# A nanobody against dihydropteroate synthase

The target is bacterial dihydropteroate synthase: MKIGNFKFDLENRTAVVGIVNLTDDSFSGDGIGSDIDKALNLIKLFTDSGVDIIDLGAESTRPKSLYENVIEISENQEIDRVVSVIENLRKISDVPVSIDTRKSKVAHEAVKAGANIINDISMLEYDDEMIEVVKSSSIPYILTHNKPLETNNSVAEQVKIDLIEKIDYLDSNGVDSNKIILDPGFGFNKNYEQNIELHRNLDQICNLGIPVLVGTSRKSFLGEIAGSVSIEEREEISIASVIVCREKGAKLFRVHDAAAVKNLLEFIEKLS

The starting nanobody, numbered sequentially along its chain: EVQLVESGGGLVQAGGSLRLSCVASGISVEKAAMAWYRQPPGNERDWVATIHKKITATADSVKGRFTVSRDNAKNTLYLQMNSLEPEDTATYYCWDYRNKIWGQGTLVTVSS

Predicted complex (target, then binder):
Amino acid sequence: MKIGNFKFDLENRTAVVGIVNLTDDSFSGDGIGSDIDKALNLIKLFTDSGVDIIDLGAESTRPKSLYENVIEISENQEIDRVVSVIENLRKISDVPVSIDTRKSKVAHEAVKAGANIINDISMLEYDDEMIEVVKSSSIPYILTHNKPLETNNSVAEQVKIDLIEKIDYLDSNGVDSNKIILDPGFGFNKNYEQNIELHRNLDQICNLGIPVLVGTSRKSFLGEIAGSVSIEEREEISIASVIVCREKGAKLFRVHDAAAVKNLLEFIEKLS
Amino acid sequence: EVQLVESGGGLVQAGGSLRLSCVASGISVEKAAMAWYRQPPGNERDWVATIHKKITATADSVKGRFTVSRDNAKNTLYLQMNSLEPEDTATYYCWDYRNKIWGQGTLVTVSS
């Protein structure tokens, strides 16, 4: 698969996607050059460690019902944050950038600034104009399963059915399936038992023949596996999840501690 | 309304070749996500190959030996099986993901 200026042999090799979050922390809060510098420093750490793709996002997806202090940013603020980072990054690196947004205008402006993948966690359900940006840009699109599951189907079966339906929708609108990356949507509209079942049966999603990206890093259901565990123990479980998903056929891993995960996966691939 | 009918099974010696056919009605093989599965005697059904649009995938156990394809004019899905081994002995099923429909299956027996 071609992503920016790079070719990825996703049939035989894996890719690590490093998360850069421009939300409610030091990256999102003050709009000063020091936030851009922190983002660029993290990206440099990732690229120096051999991390393959940077996933960049400025919108919080935390549930408002659970977190009363969640502040939504405007579309223009989201654009300003992501475009500023991408434009400055492109002065010094051509590393592939995935834009994490559900808004078509944010995706459009990020692609103009140099983004190479659209990562839309809404399954095209948030913004009706997203499909036109995906079509006109001709860059890879991450299709994430994010809808309620039917109670009379297995998790993997329902995820497959829903993804196939959206693949057909994308194709009927001129988006070639060779531009699609699948995300089974760990932690999206799924309870603990459903996330466990999805891990066990991930090979059924990978058997669709489209590259699969997994994003289990620091997800809340990992805490349920181990009870109320420390941050260090959650990172260990996140790595175990990545290894299990790799064995099931997943090819891309969206993670927070991307430098560490890249090192571990390179070691594992040398043993294969 | 949707029907899948497999054919082309039979007895073949190890190292031989067969081509299985799955004739579809009520769906378009050009547009459908479809697969081949096989059920060895006394075992569960195992995934063999998937085809959807231009995308194909094959199980590691048959990679390089089996090829999935289709003829849109005949509305038929194919499984070309080369270098057959006794372990490939199974009933082979065609599957449509969207409608959750199986064919009746076709038996392949590979003798040593």
């Amino acid at each position: 698969m071609k992503i920016g200026n790079f070719k990825f042999d996703l049939e035989n090799r894996t890719a690590v996607v490093g998360i850069v979050n421009l939300t409610d922390d030091s990256f999102s809060g003050d709009g000063i050059g020091s936030d851009i510098d922190k983002a660029l420093n993290l990206i440099k750490l990732f690229t120096d460690s051999g991390v393959d793709i940077i996933d960049l996002g400025a919108e919080s997806t935390r549930p408002k019902s659970l977190y009363e202090n969640v502040i939504e940013i405007s579309e223009n603020q989201e654009i300003d944050r992501v475009v500023s980072v991408i434009e400055n990054l492109r002065k010094i690196s051509d590393v592939p950038v995935s834009i994490d947004t559900r808004k078509s205008k944010v995706a459009h402006e990020a692609v103009k600034a140099g983004a190479n993948i659209i990562n839309d966690i809404s399954m095209l359900e948030y913004d009706d104009e997203m499909i036109e940006v995906v079509k006109s840009s001709s860059i890879p699109y991450i299709l994430t399963h994010n809808k309620p599951l039917e109670t009379n189907n297995s998790v993997a079966e329902q995820v497959k059915i829903d993804l196939i339906e959206k693949i057909d929708y994308l194709d009927s609108n001129g988006v070639d399936s060779n531009k699609i990356i699948l995300d089974p949507g760990f932690g999206f509209n799924k309870n603990y038992e459903q996330n466990i079942e999805l891990h066990r049966n991930l090979d059924q999603i990978c058997n669709l023949g489209i590259p699969v990206l997994v994003g289990t890093s620091r997800k809340s259901f990992l805490g349920e596996i181990a009870g109320s565990v420390s941050i260090e123990e959650r990172e260990e479980i996140s790595i175990a999840s990545v290894i299990v998903c790799r064995e099931k056929g997943a090819k891309l891993f969206r993670v927070h501690d991307a430098a560490a995960v890249k090192n571990l996966l390179e070691f594992i691939e040398k043993l294969s | 309304e949707v029907q899948l009918v497999e054919s082309g099974g039979g007895l073949v010696q190890a190292g031989g070749s067969l081509r299985l056919s799955c004739v579809a009605s009520g769906i378009s093989v050009e547009k459908a996500a479809m697969a081949w599965y096989r059920q060895p005697p006394g075992n569960e059904r195992d995934w063999v190959a998937t085809i959807h649009k231009k995308i194909t995938a094959t199980a590691d156990s048959v990679k390089g030996r089996f090829t999935v394809s289709r003829d849109n004019a005949k509305n038929t899905l194919y499984l070309q099986m080369n270098s057959l081994e006794p372990e490939d002995t199974a009933t082979y099923y065609c599957w449509d993901y969207r409608n959750k429909i199986w064919g009746q299956g076709t038996l392949v027996t590979v003798s040593s």

All structures and outcomes here are computed rather than measured, and real binding may differ.

## The CDR2 and CDR3 contacts

We begin with T50E+Y97W. In the binder, T50 hydrogen-bonds to the backbone of target N207 and rests against L208, while Y97 lies on target K160, I164 and L208. Relative to the starting design, our first template, the pair is predicted to weaken the association. The variant finds no reliable pose. A charge beside a leucine may be costly, as may a larger ring at 97, but we cannot separate the two.

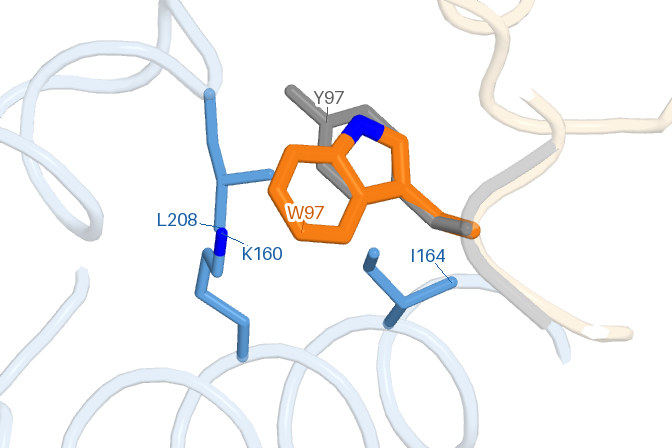
Y97W beside target K160, I164 and L208, with the old side chain gray, the new one orange and target residues blue. These views use one predicted model apiece and draw its polar contacts as dashes; the description keeps to bonds found in a majority of the models.

Next is T56L+A57G, in CDR2. T56 has no stable partner, and A57 only grazes target N207 and G209. The pair makes for a better predicted binder and becomes the template.

L56 just reaches target L208, and G57 brushes N207 and L208, but the whole binder shifts. Its framework Y37 now packs against and hydrogen-bonds to target E157, and its W47 meets target K160. In exchange, A33 loses its packing with target I164, T50 its bond to N207, and I55 its contact with G209. The gain probably comes from this new seating, though neither substitution can claim it alone.

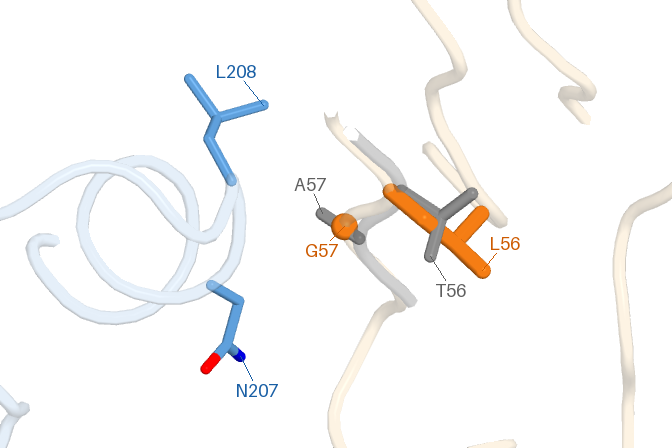
T56L+A57G beside target N207 and L208.

Now consider I55W+G57N. I55 sits against target S177 and I210, and G57 lightly touches N207 and L208. Modelled binding trails far behind that of the template, which we keep. No dependable pose emerges. Tryptophan may be too bulky here, or the loop may need the flexibility of glycine.

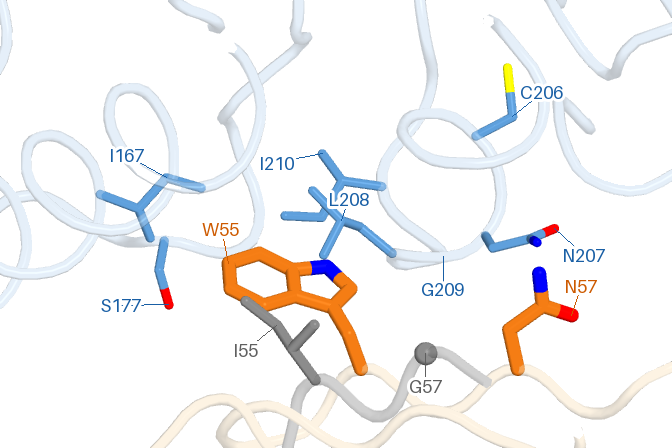
I55W+G57N near target S177, N207, L208 and I210.

## Around the target helix bearing I164

In T58N+Y97K, we replace a threonine whose backbone hydrogen-bonds to that of target N207, and the tyrosine that now covers target I161 and I164. Set against the template, the variant's predicted binding is far inferior, and we drop it. Its placement is uncertain. Lysine would bring a charge to two hydrophobic side chains, a plausible penalty, although the substitution at 58 may contribute.

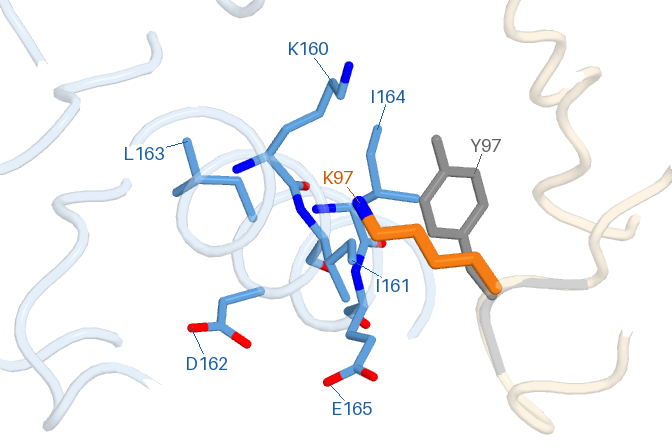
Y97K near target K160, I161, I164 and E165.

Y97D changes only that tyrosine over target I161 and I164. Relative to the template, it is expected to weaken the association greatly, so Y97 stays. We have no trustworthy contacts to inspect, but this time we know which position is responsible. A short, charged aspartate probably cannot cover the isoleucines as a ring does, and burying it would strip away its water.

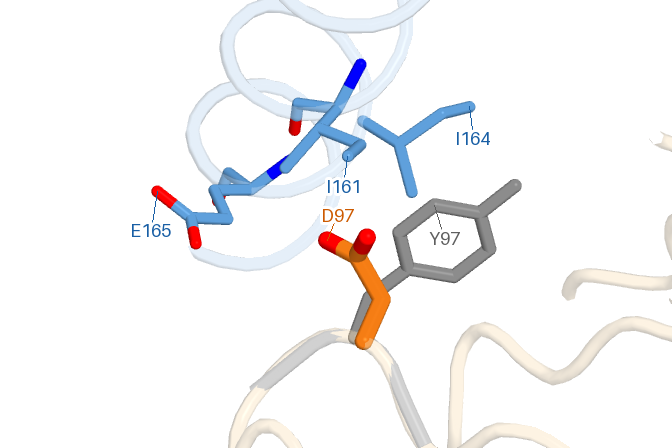
Y97D beside target I161, I164 and E165.

In CDR1, A33G removes a methyl group that only skims target I164 and D168. This makes for a worse predicted binder, and we keep the alanine. The pose is unresolved, and so faint a contact hardly explains the loss. Perhaps glycine loosens the binder's own backbone.

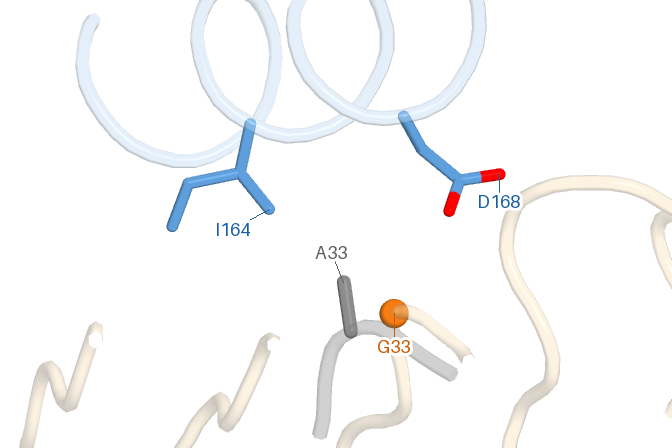
A33G beside target I164 and D168.

Take I55S+R98Y. I55 contacts target S177 and I210, while R98, in CDR3, forms a salt bridge with target D168 and a hydrogen bond with S172. Computed binding falls far short of the template's, and neither substitution is retained. The variant cannot be placed with confidence. Tyrosine cannot supply the positive charge, and serine offers less nonpolar surface than isoleucine, so either could be responsible.

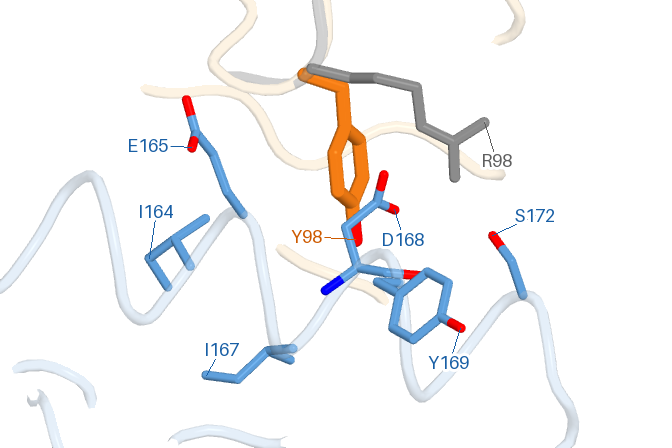
R98Y near target E165, D168 and S172.

## The acidic patch and its neighbors

We turn to K53N+T58Y. K53 lies against target D171 and forms a salt bridge with it, and T58 has its backbone bond to target N207. Compared with the template, the variant is predicted to bind better, and we carry both substitutions forward.

N53 hydrogen-bonds to target D171, and Y58 preserves the backbone bond. Elsewhere, binder K63 gains a hydrogen bond to target N207, while I55 loses touch with target S177. An exposed salt bridge often contributes little because water competes for both charges, so a neutral partner may serve D171 well enough. Which substitution brings the gain remains open.

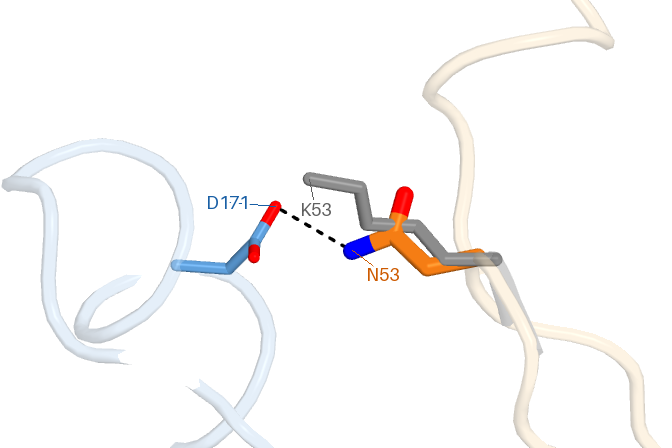
K53N beside target D171.

H52Y+Y97W enlarges two rings. H52 rests on target D168 and D171, and Y97 on target I161 and I164. Relative to the new template, the pair sharply weakens the modelled association and is set aside. There is no convincing pose, so crowding against the helix is only a guess. Both variants containing W97 have fared poorly, but each carried another substitution.

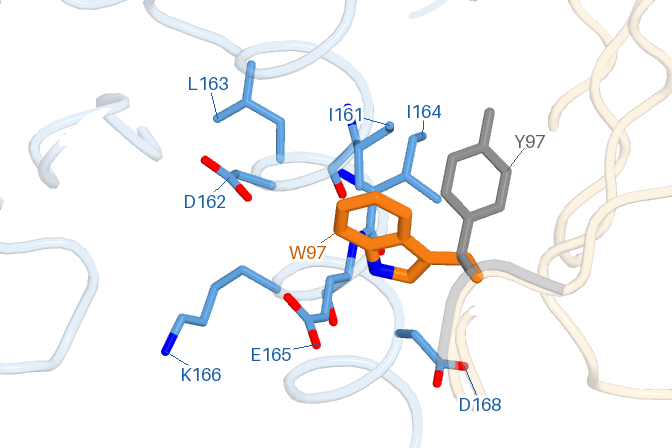
Y97W near target I161, I164, E165 and D168.

With Y97D+R98W, we replace both the ring on target I161 and I164 and the arginine that engages target D168 and S172. The prediction is a much worse binder, and the template stands. The variant has no well-defined pose. Y97D was already very damaging alone on the previous template, so we cannot tell what losing the salt bridge adds.

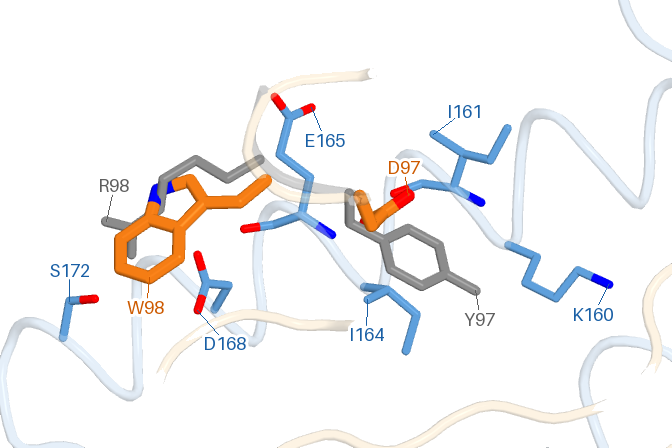
Y97D+R98W near target I161, I164, D168 and S172.

## The surface around L208 and I210

Now we try I55H+Y97M. In this template, I55 leans on target I210, and Y97 still covers target I161 and I164. Predicted binding lags far behind the template's, so both original residues stay. No reliable contacts can be assigned. Histidine is more polar than isoleucine, and methionine, though hydrophobic, lacks a flat, rigid ring. Either difference might spoil the packing.

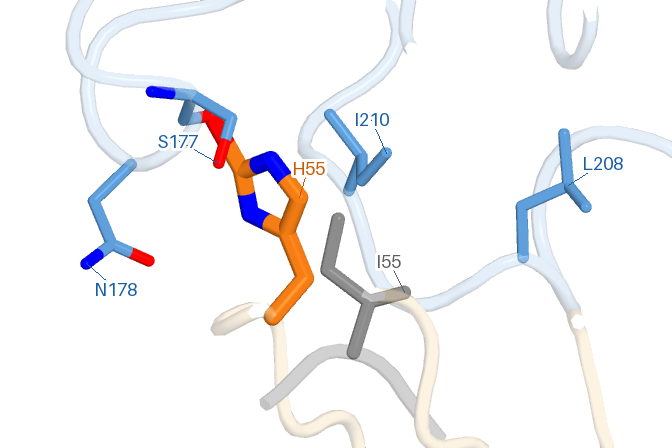
I55H near target S177, L208 and I210.

T50I replaces a threonine that rests against target L208. Set against the template, its computed binding is about the same, and we keep T50. I50 touches target I164 as well as L208, but apparently this extra nonpolar contact is too modest to matter.

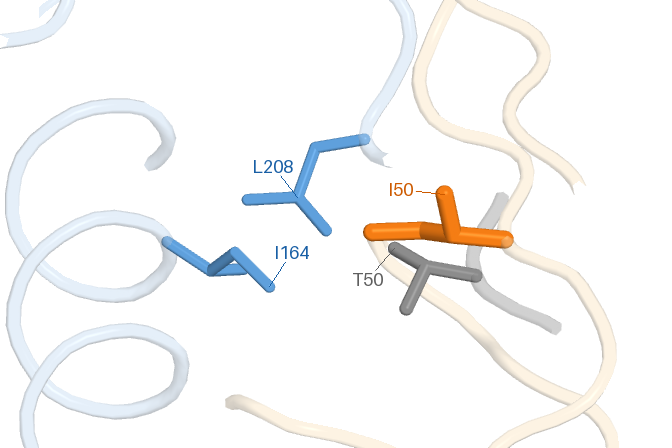
T50I beside target I164 and L208.

I55F exchanges the branched side chain on target I210 for an aromatic one. Relative to the template, it is predicted to weaken the association severely, and it is not kept. The variant settles into no clear pose. Since phenylalanine is also hydrophobic, this position probably depends on size and shape, a reading consistent with the paired variants carrying tryptophan, serine or histidine here.

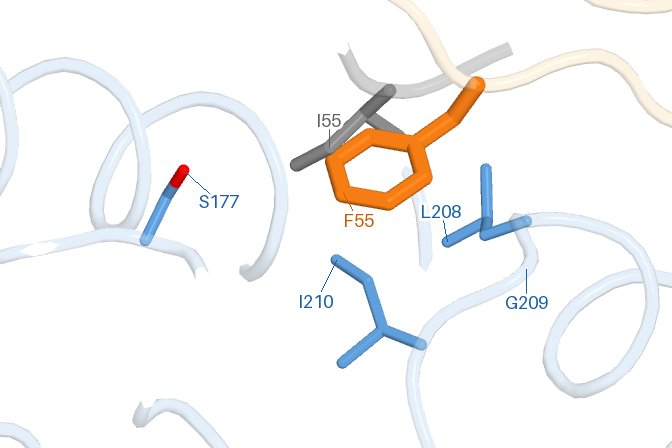
I55F near target S177, G209 and I210.

T50W puts an indole in place of the threonine on target L208. This makes for a far better predicted binder, and it becomes the template.

W50 packs against target I164 and L208 and hydrogen-bonds to the backbone of L208. Binder H52 gains contact with target I167, while Y97 gives up target I161. Recall that isoleucine reached the same two residues without benefit. Tryptophan probably does more because it combines a broad nonpolar face with a ring NH that can bond to the backbone.

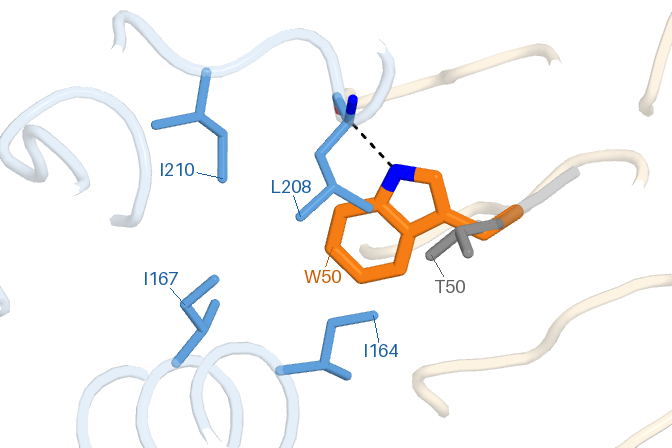
T50W among target I164, I167, L208 and I210.

## The interface as a whole

The best design carries T50W+K53N+T56L+A57G+T58Y. It has a confidently modelled interface and is predicted to bind far better than the starting nanobody.

Its sequence is: EVQLVESGGGLVQAGGSLRLSCVASGISVEKAAMAWYRQPPGNERDWVAWIHNKILGYADSVKGRFTVSRDNAKNTLYLQMNSLEPEDTATYYCWDYRNKIWGQGTLVTVSS

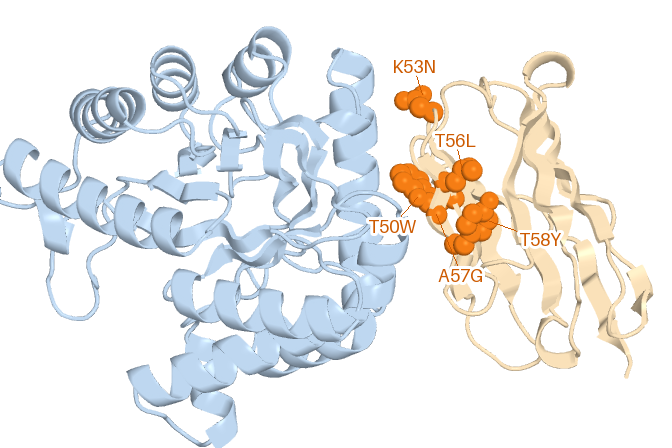
The final complex, with the target pale blue, the binder pale orange and side chains that differ from the start as orange spheres.

So what does this target want? The predictions favor a closely fitted hydrophobic center. That means tryptophan at binder position 50 against target I164 and L208, tyrosine at 97 on I164, and a compact, branched isoleucine at 55 against S177 and I210. Binder W47 and H52 extend the packing, and the L56 and G57 pair accompanies the favored seating.

Around that center, the predictions favor polar partners. Binder R98 and K100 form salt bridges with target D168 and E165, while binder N53 and Y37 hydrogen-bond to target D171 and E157. Target N207 bonds to the binder's Y58 backbone and to its D60 and K63, although D60 sits near the like charge of target D203.

The clearest things to avoid, each tested alone, are aspartate at 97, phenylalanine at 55 and glycine at 33. Replacing H52 or R98 also looks risky, but that evidence comes only from pairs. Above all, the predictions favor matching bulk to the site, since a large aromatic ring is rewarded at 50 and penalized at 55.